# Fitting a minibinder to RimM, side chain by side chain

The surface this binder covers is a stretch of β-strand rich in aromatic and other nonpolar side chains, bordered by a loop bearing a tryptophan and aspartates, a helix, and the start of the chain. It belongs to the ribosome maturation factor RimM from Bacteroidota, and the sequence used may be a single domain of that protein.

Target sequence: METIPKTDCQKVGFFRKTHGVHGEVVLEFDEQFEYSVEESDRFFVELDGLLVPFFVEKDGFRFRSSKTAIVKFDWVDDEKYAKRLIGASAYLFHTEIIDEQDENESTFEGLMLIDSKLGEIGVIDHVDDYSGNIVFTVSYRGEELLIPFHEEMLVSYSESEGTLTLNLPDGLIDA

The starting design is a helical minibinder of 63 residues: SYAEVVERAEEVARNPDSPEAKERVRRIVESLIELGFGYPEALQIVAYVFGLKRLASEVYADQ

Every structure and outcome here comes from a model's prediction, and none from an experiment. In each round, a script makes one or more substitutions in the best design so far, called the reference, and the variant is compared with it.

## Round 1: Y to Q at position 60

Binder Y60, in helix 4, rests against target W75 and forms a hydrogen bond with target D77. The substitution replaces its ring with a flexible amide.

Predicted affinity decreases, and the starting design remains the reference. The model cannot place the variant reliably, so its contacts are unknown. Glutamine can form hydrogen bonds, but it probably lacks the reach and flat surface that let tyrosine engage both partners.

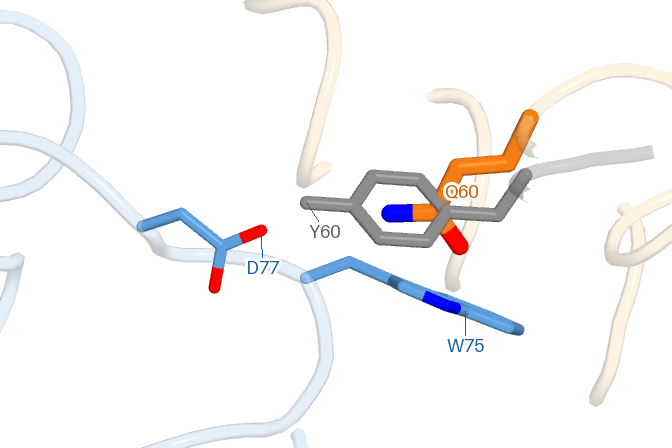
Y to Q at position 60 beside target W75 and D77, with the old side chain in gray, the new one in orange and target residues in blue. Each close-up shows one of several predicted models, with close polar atoms joined by dashes; the discussion ignores those that don't recur across predictions.

## Round 2: L to D at position 43

In helix 3, binder L43 also lies against target W75. Aspartate puts a short, negatively charged side chain in its place.

This is predicted to impair binding, and the reference stands. No dependable binding mode emerges. A carboxylate pressed against a tryptophan would give up water for little in return, which may explain the result.

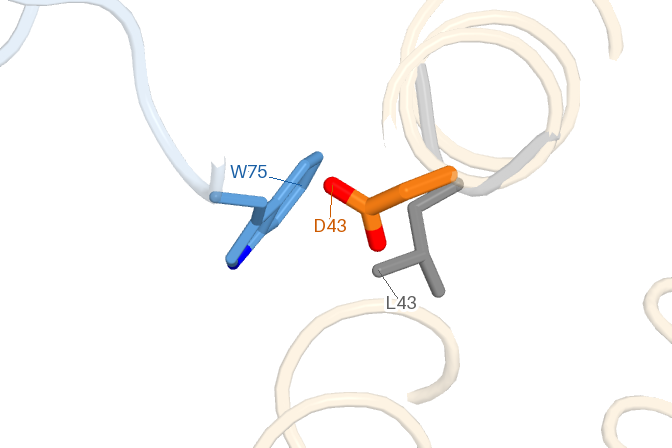
L to D at position 43 near target W75, with the variant laid onto the reference's pose.

## Round 3: Y to M at position 48

Binder Y48, further along helix 3, spreads across target R42, F44, P53 and F55. Methionine keeps the position nonpolar but removes the ring.

The variant has lower predicted affinity and is set aside. Its placement is uncertain, but the likely lesson is that shape matters as well as hydrophobicity: a thin, flexible chain may cover this strand surface less well than a broad ring.

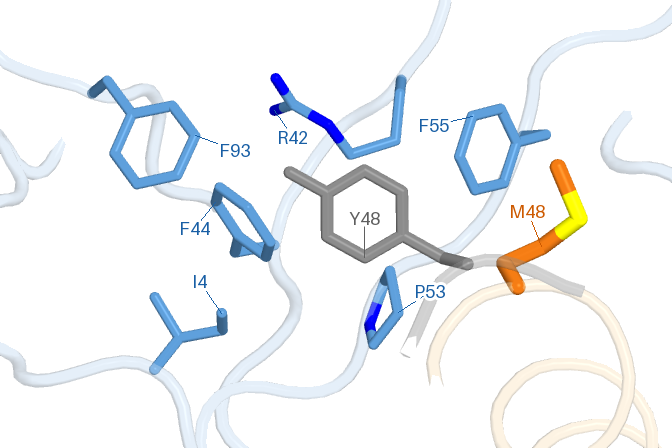
Y to M at position 48 among target R42, F44, P53 and F55.

## Round 4: P to L at position 40 and Q to I at position 44

Binder P40, near the start of helix 3, touches target W75 and Y81. Binder Q44 sits against target P53, F54 and W75, with hydrogen bonds to the backbone of target F55 and D74.

Together the substitutions are predicted to impair binding, so neither is kept. The model offers no trustworthy arrangement of the complex. Isoleucine cannot make glutamine's side-chain hydrogen bonds, which is a plausible cost, though the loss of proline could contribute too.

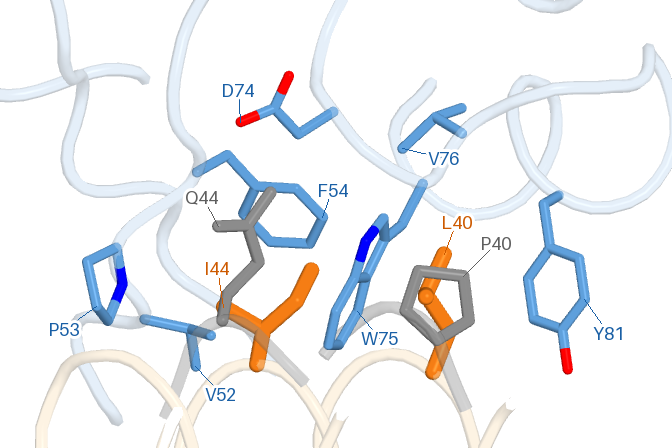
P to L at position 40 and Q to I at position 44, with target residues including P53, F54, D74, W75 and Y81.

## Round 5: A to G at position 47

The methyl group of binder A47, in helix 3, meets target F55 and W75. Glycine removes it.

Predicted affinity increases sharply, and this variant becomes the reference. G47 only grazes target W75, but its neighbors rearrange. Binder P40 reaches target F54 and R84, while binder Y48 gains a hydrogen bond to target D74 and loses touch with target R42, F44 and P53.

Glycine usually destabilizes a helix, so the advantage presumably lies in the fit. Even a methyl group may keep helix 3 from settling comfortably against the target's rings.

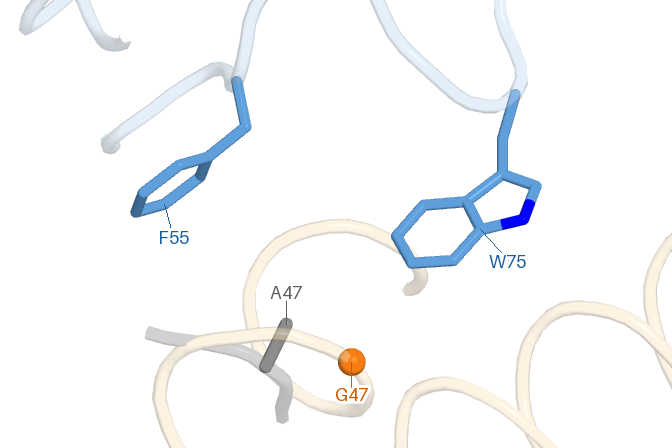
A to G at position 47 beside target F55 and W75.

## Round 6: E to R at position 30 and G to A at position 38

Binder E30, in helix 2, has no consistent partner on the target. Binder G38, in the loop before helix 3, just brushes target R84.

The pair is predicted to improve binding greatly, and both substitutions join G47 in the new reference. R30 also lacks a regular partner, whereas A38 now rests on target Y81. The binder shifts: its E41 gains packing and a hydrogen bond with target Y81, and its F37 meets target M1. Meanwhile binder Y39 leaves target Y81, and binder P40 leaves target F54 and R84.

A better fit around target Y81 is a reasonable explanation. However, reversing the charge at position 30 could help with an acidic target, and neither substitution is tested alone.

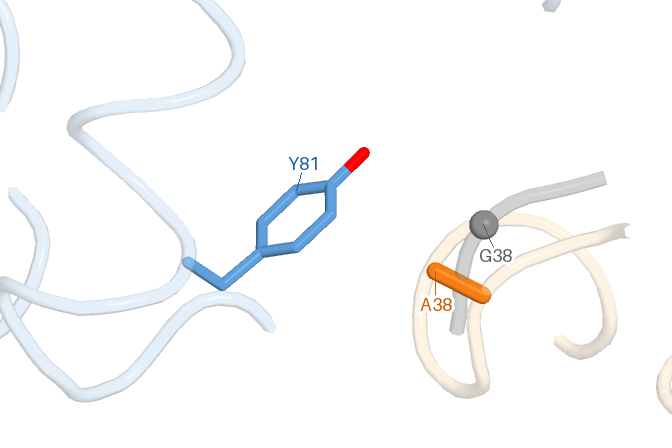
G to A at position 38 next to target Y81.

## Round 7: K to V at position 53 and Y to N at position 60

Binder K53, in helix 4, lays its chain along target F55 and W75 and forms a salt bridge with target D74. Binder Y60 contacts target W75 and D77, keeping its hydrogen bond to the latter.

Predicted affinity falls steeply, leaving the reference unchanged. The variant's position on the target is unresolved. Valine cannot form the salt bridge, and asparagine is much shorter than tyrosine, so helix 4 may lose its hold on both aspartates. Their separate costs are unknown.

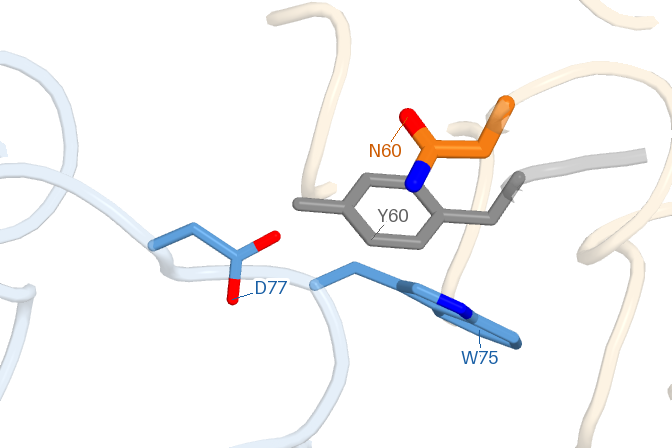
Y to N at position 60 near target W75 and D77.

## Round 8: A to L at position 56 and Y to V at position 60

Binder A56 presents a methyl group to target W75, one helical turn from Y60 and its contacts with target W75 and D77. These substitutions enlarge one side chain and shrink the other.

The combination is predicted to impair binding severely and is dropped. No reliable complex is available to inspect. Leucine may crowd the tryptophan, but every variant lacking Y60 has fared worse, so losing that ring and hydroxyl could be enough.

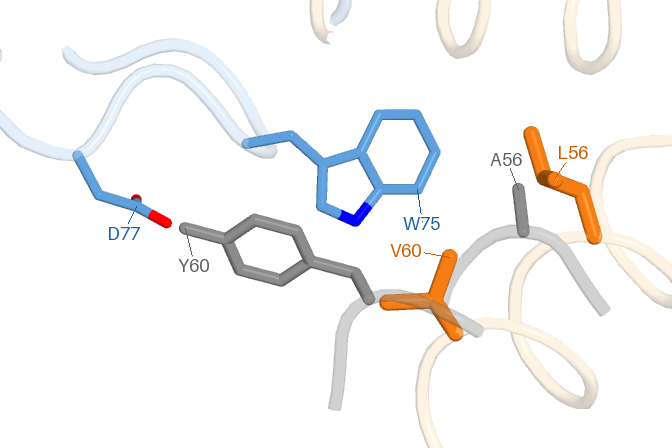
A to L at position 56 and Y to V at position 60, with target W75 and D77.

## Round 9: S to D at position 57

Binder S57, also in helix 4, makes only glancing contact with target W75. Aspartate adds some bulk and a negative charge.

A large decrease in predicted affinity follows, and the reference keeps its serine. Yet D57 forms a hydrogen bond with target W75, so the contacts do not explain the loss. Perhaps bringing a carboxylate toward the loop carrying target D74 and D77 costs more than that bond returns.

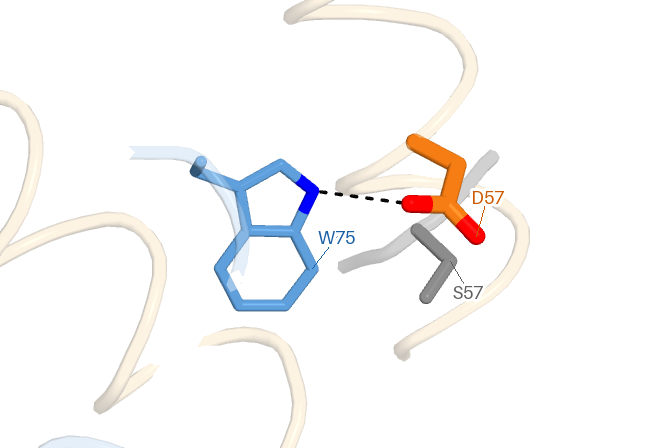
S to D at position 57 beside target W75.

## Round 10: F to M at position 37

Binder F37, in the loop before helix 3, leans on target M1. Methionine offers a more flexible nonpolar side chain.

Predicted affinity is essentially unchanged, and F37 stays in the reference. M37 keeps the contact with target M1, and binder I45 picks up one with target P53. This edge of the interface apparently does not require an aromatic ring.

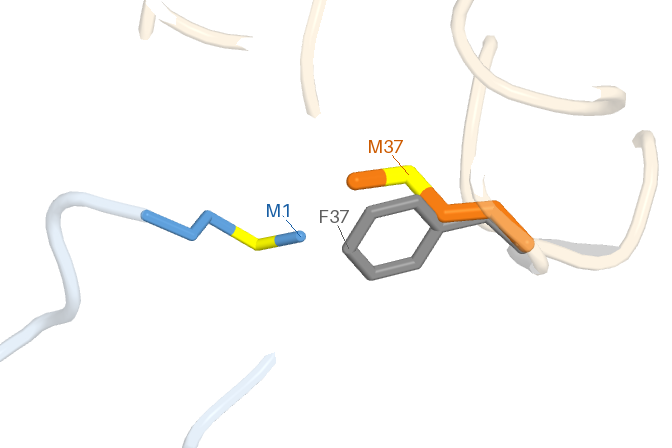
F to M at position 37 against target M1.

## Round 11: F to W at position 37

The same binder phenylalanine, still touching target M1, now gives way to a larger double ring.

Tryptophan is predicted to impair binding substantially and is not retained. The model finds no convincing placement for this variant. Since methionine is tolerated, the position may have a size limit, imposed either by the target or by the binder's own fold.

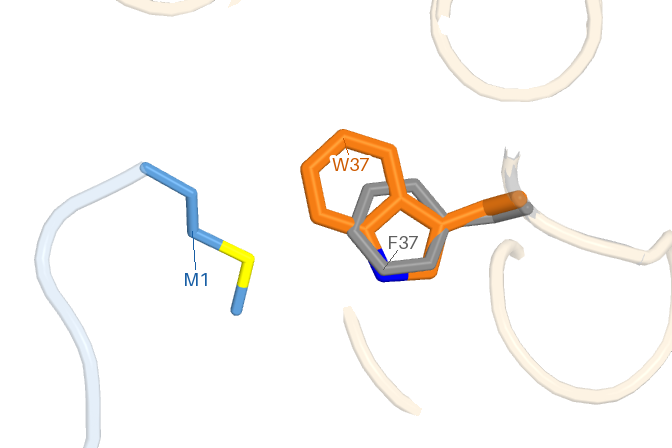
F to W at position 37 near target M1, with the variant superimposed on the reference's pose.

## Round 12: L to I at position 43 and I to E at position 45

Both positions lie in helix 3. Binder L43 contacts target W75, while binder I45 has no persistent contact with the target.

Predicted affinity drops markedly, so the reference carries on. The binding geometry is too uncertain to interpret. Isoleucine branches closer to the backbone than leucine and may fit the tryptophan poorly, while glutamate could disturb nonpolar packing within the binder. Either might be responsible.

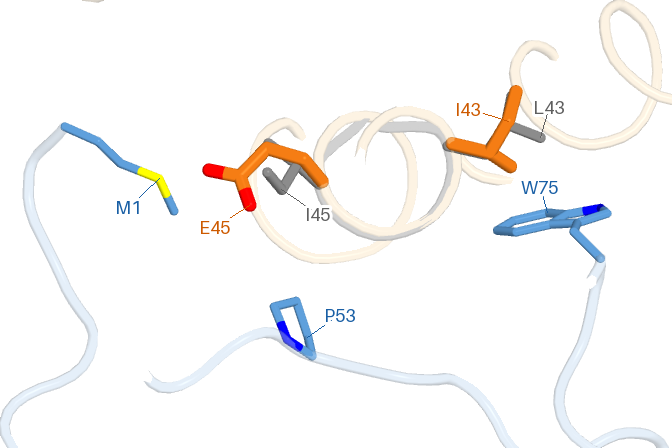
L to I at position 43 and I to E at position 45, overlaid on the reference's pose with target M1, P53 and W75.

## Round 13: L to K at position 43 and Q to L at position 44

Binder L43 lies against target W75. Its neighbor Q44 touches target P53, F54 and W75 and hydrogen-bonds to the backbone of target F55 and D74. The substitutions make the first position charged and the second nonpolar.

This variant is predicted to bind far more weakly and is discarded. The model does not settle on a credible complex. As in round 4, the target's backbone groups would lose their glutamine partner, but the simultaneous loss of L43 prevents assigning the effect to Q44.

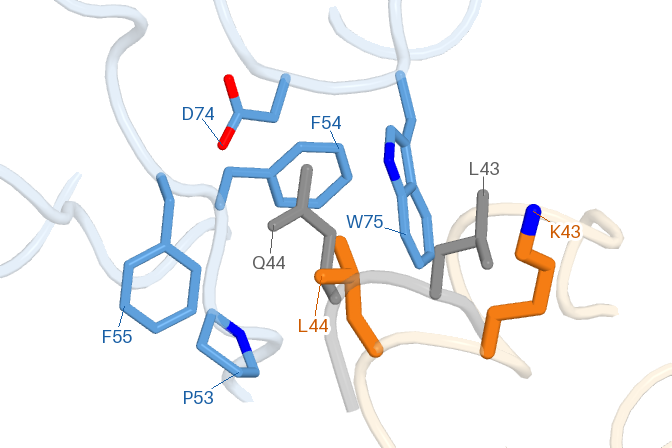
L to K at position 43 and Q to L at position 44, with target P53, F54, F55, D74 and W75.

## Round 14: Y to W at position 2

Binder Y2, at the start of helix 1, touches target M1. Tryptophan enlarges its aromatic surface.

The substitution makes little difference to predicted binding, and the reference retains tyrosine. W2 meets the same methionine, suggesting that this peripheral position has room for extra bulk but little use for it.

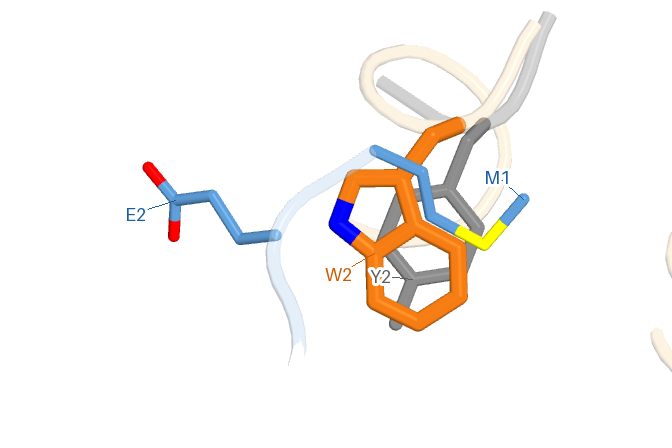
Y to W at position 2 beside target M1 and E2.

## Round 15: F to W at position 37 and K to R at position 53

Binder F37 rests on target M1, while binder K53 runs along target F55 and W75 and pairs with target D74.

Predicted affinity decreases considerably, and neither substitution is adopted. W37 contacts target V52 instead of M1. R53 still lies along target F55 and W75, but the salt bridge is gone despite the retained positive charge. That loss may matter, although W37 alone has a large predicted cost, so arginine cannot be judged separately.

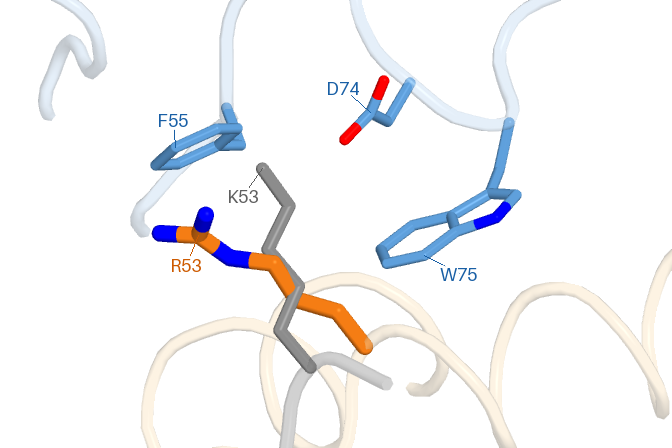
K to R at position 53 with target F55, D74 and W75.

## Round 16: P to G at position 40

In the reference, binder P40 sits against target Y81. Glycine removes its ring and frees the backbone.

The change is predicted to impair binding strongly, and proline stays. The variant cannot be positioned with confidence. Proline probably supplies both a compact surface for the tyrosine and a rigid start to helix 3, whereas glycine offers neither.

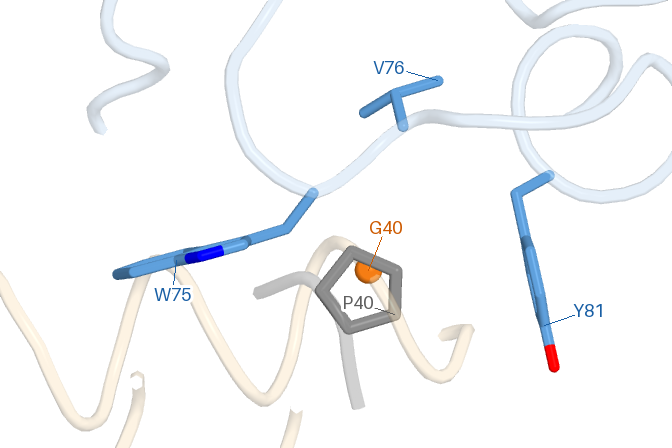
P to G at position 40 near target W75, V76 and Y81.

## What the predictions favor against RimM

The best design overall comes from round 6, with this sequence: SYAEVVERAEEVARNPDSPEAKERVRRIVRSLIELGFAYPEALQIVGYVFGLKRLASEVYADQ

It carries E to R at position 30, G to A at position 38 and A to G at position 47. Its predicted affinity is much higher than that of the starting design, and its interface is modelled with confidence.

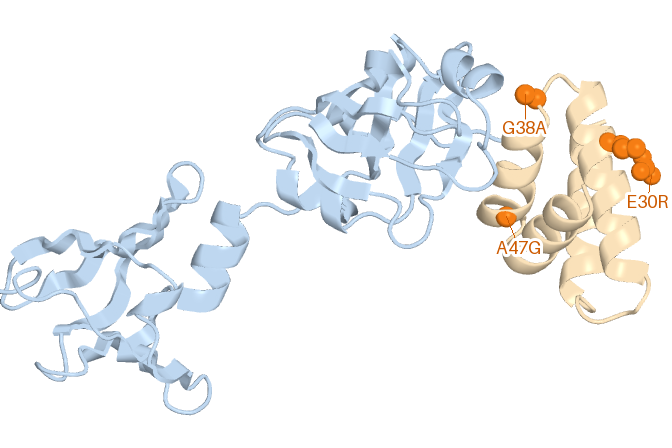
The final complex, with the target in pale blue, the binder in pale orange and the side chains that differ from the start as orange spheres.

The predictions favor surrounding target W75 with binder L43, Q44, K53, A56 and Y60. Several of these combine packing with a polar bond: Q44 to the backbone of target F55 and D74, K53 to target D74, and Y60 to target D77. Support for keeping Y60 and L43 includes single substitutions, while that for Q44, K53 and A56 comes only from pairs.

On the strands, the models favor tyrosine at binder position 48, which in the final complex again covers target R42, F44, P53 and F55, with glycine next door at 47. Around target Y81, they favor proline at 40 and probably alanine at 38. Binder E41, never varied, hydrogen-bonds to that tyrosine and forms a salt bridge with target R84.

The edge near target M1 is more forgiving, accepting tyrosine or tryptophan at binder position 2 and phenylalanine or methionine at 37. The predictions argue against tryptophan at 37, aspartate at 43 or 57, glycine at 40, and giving up the aromatic rings at 48 and 60.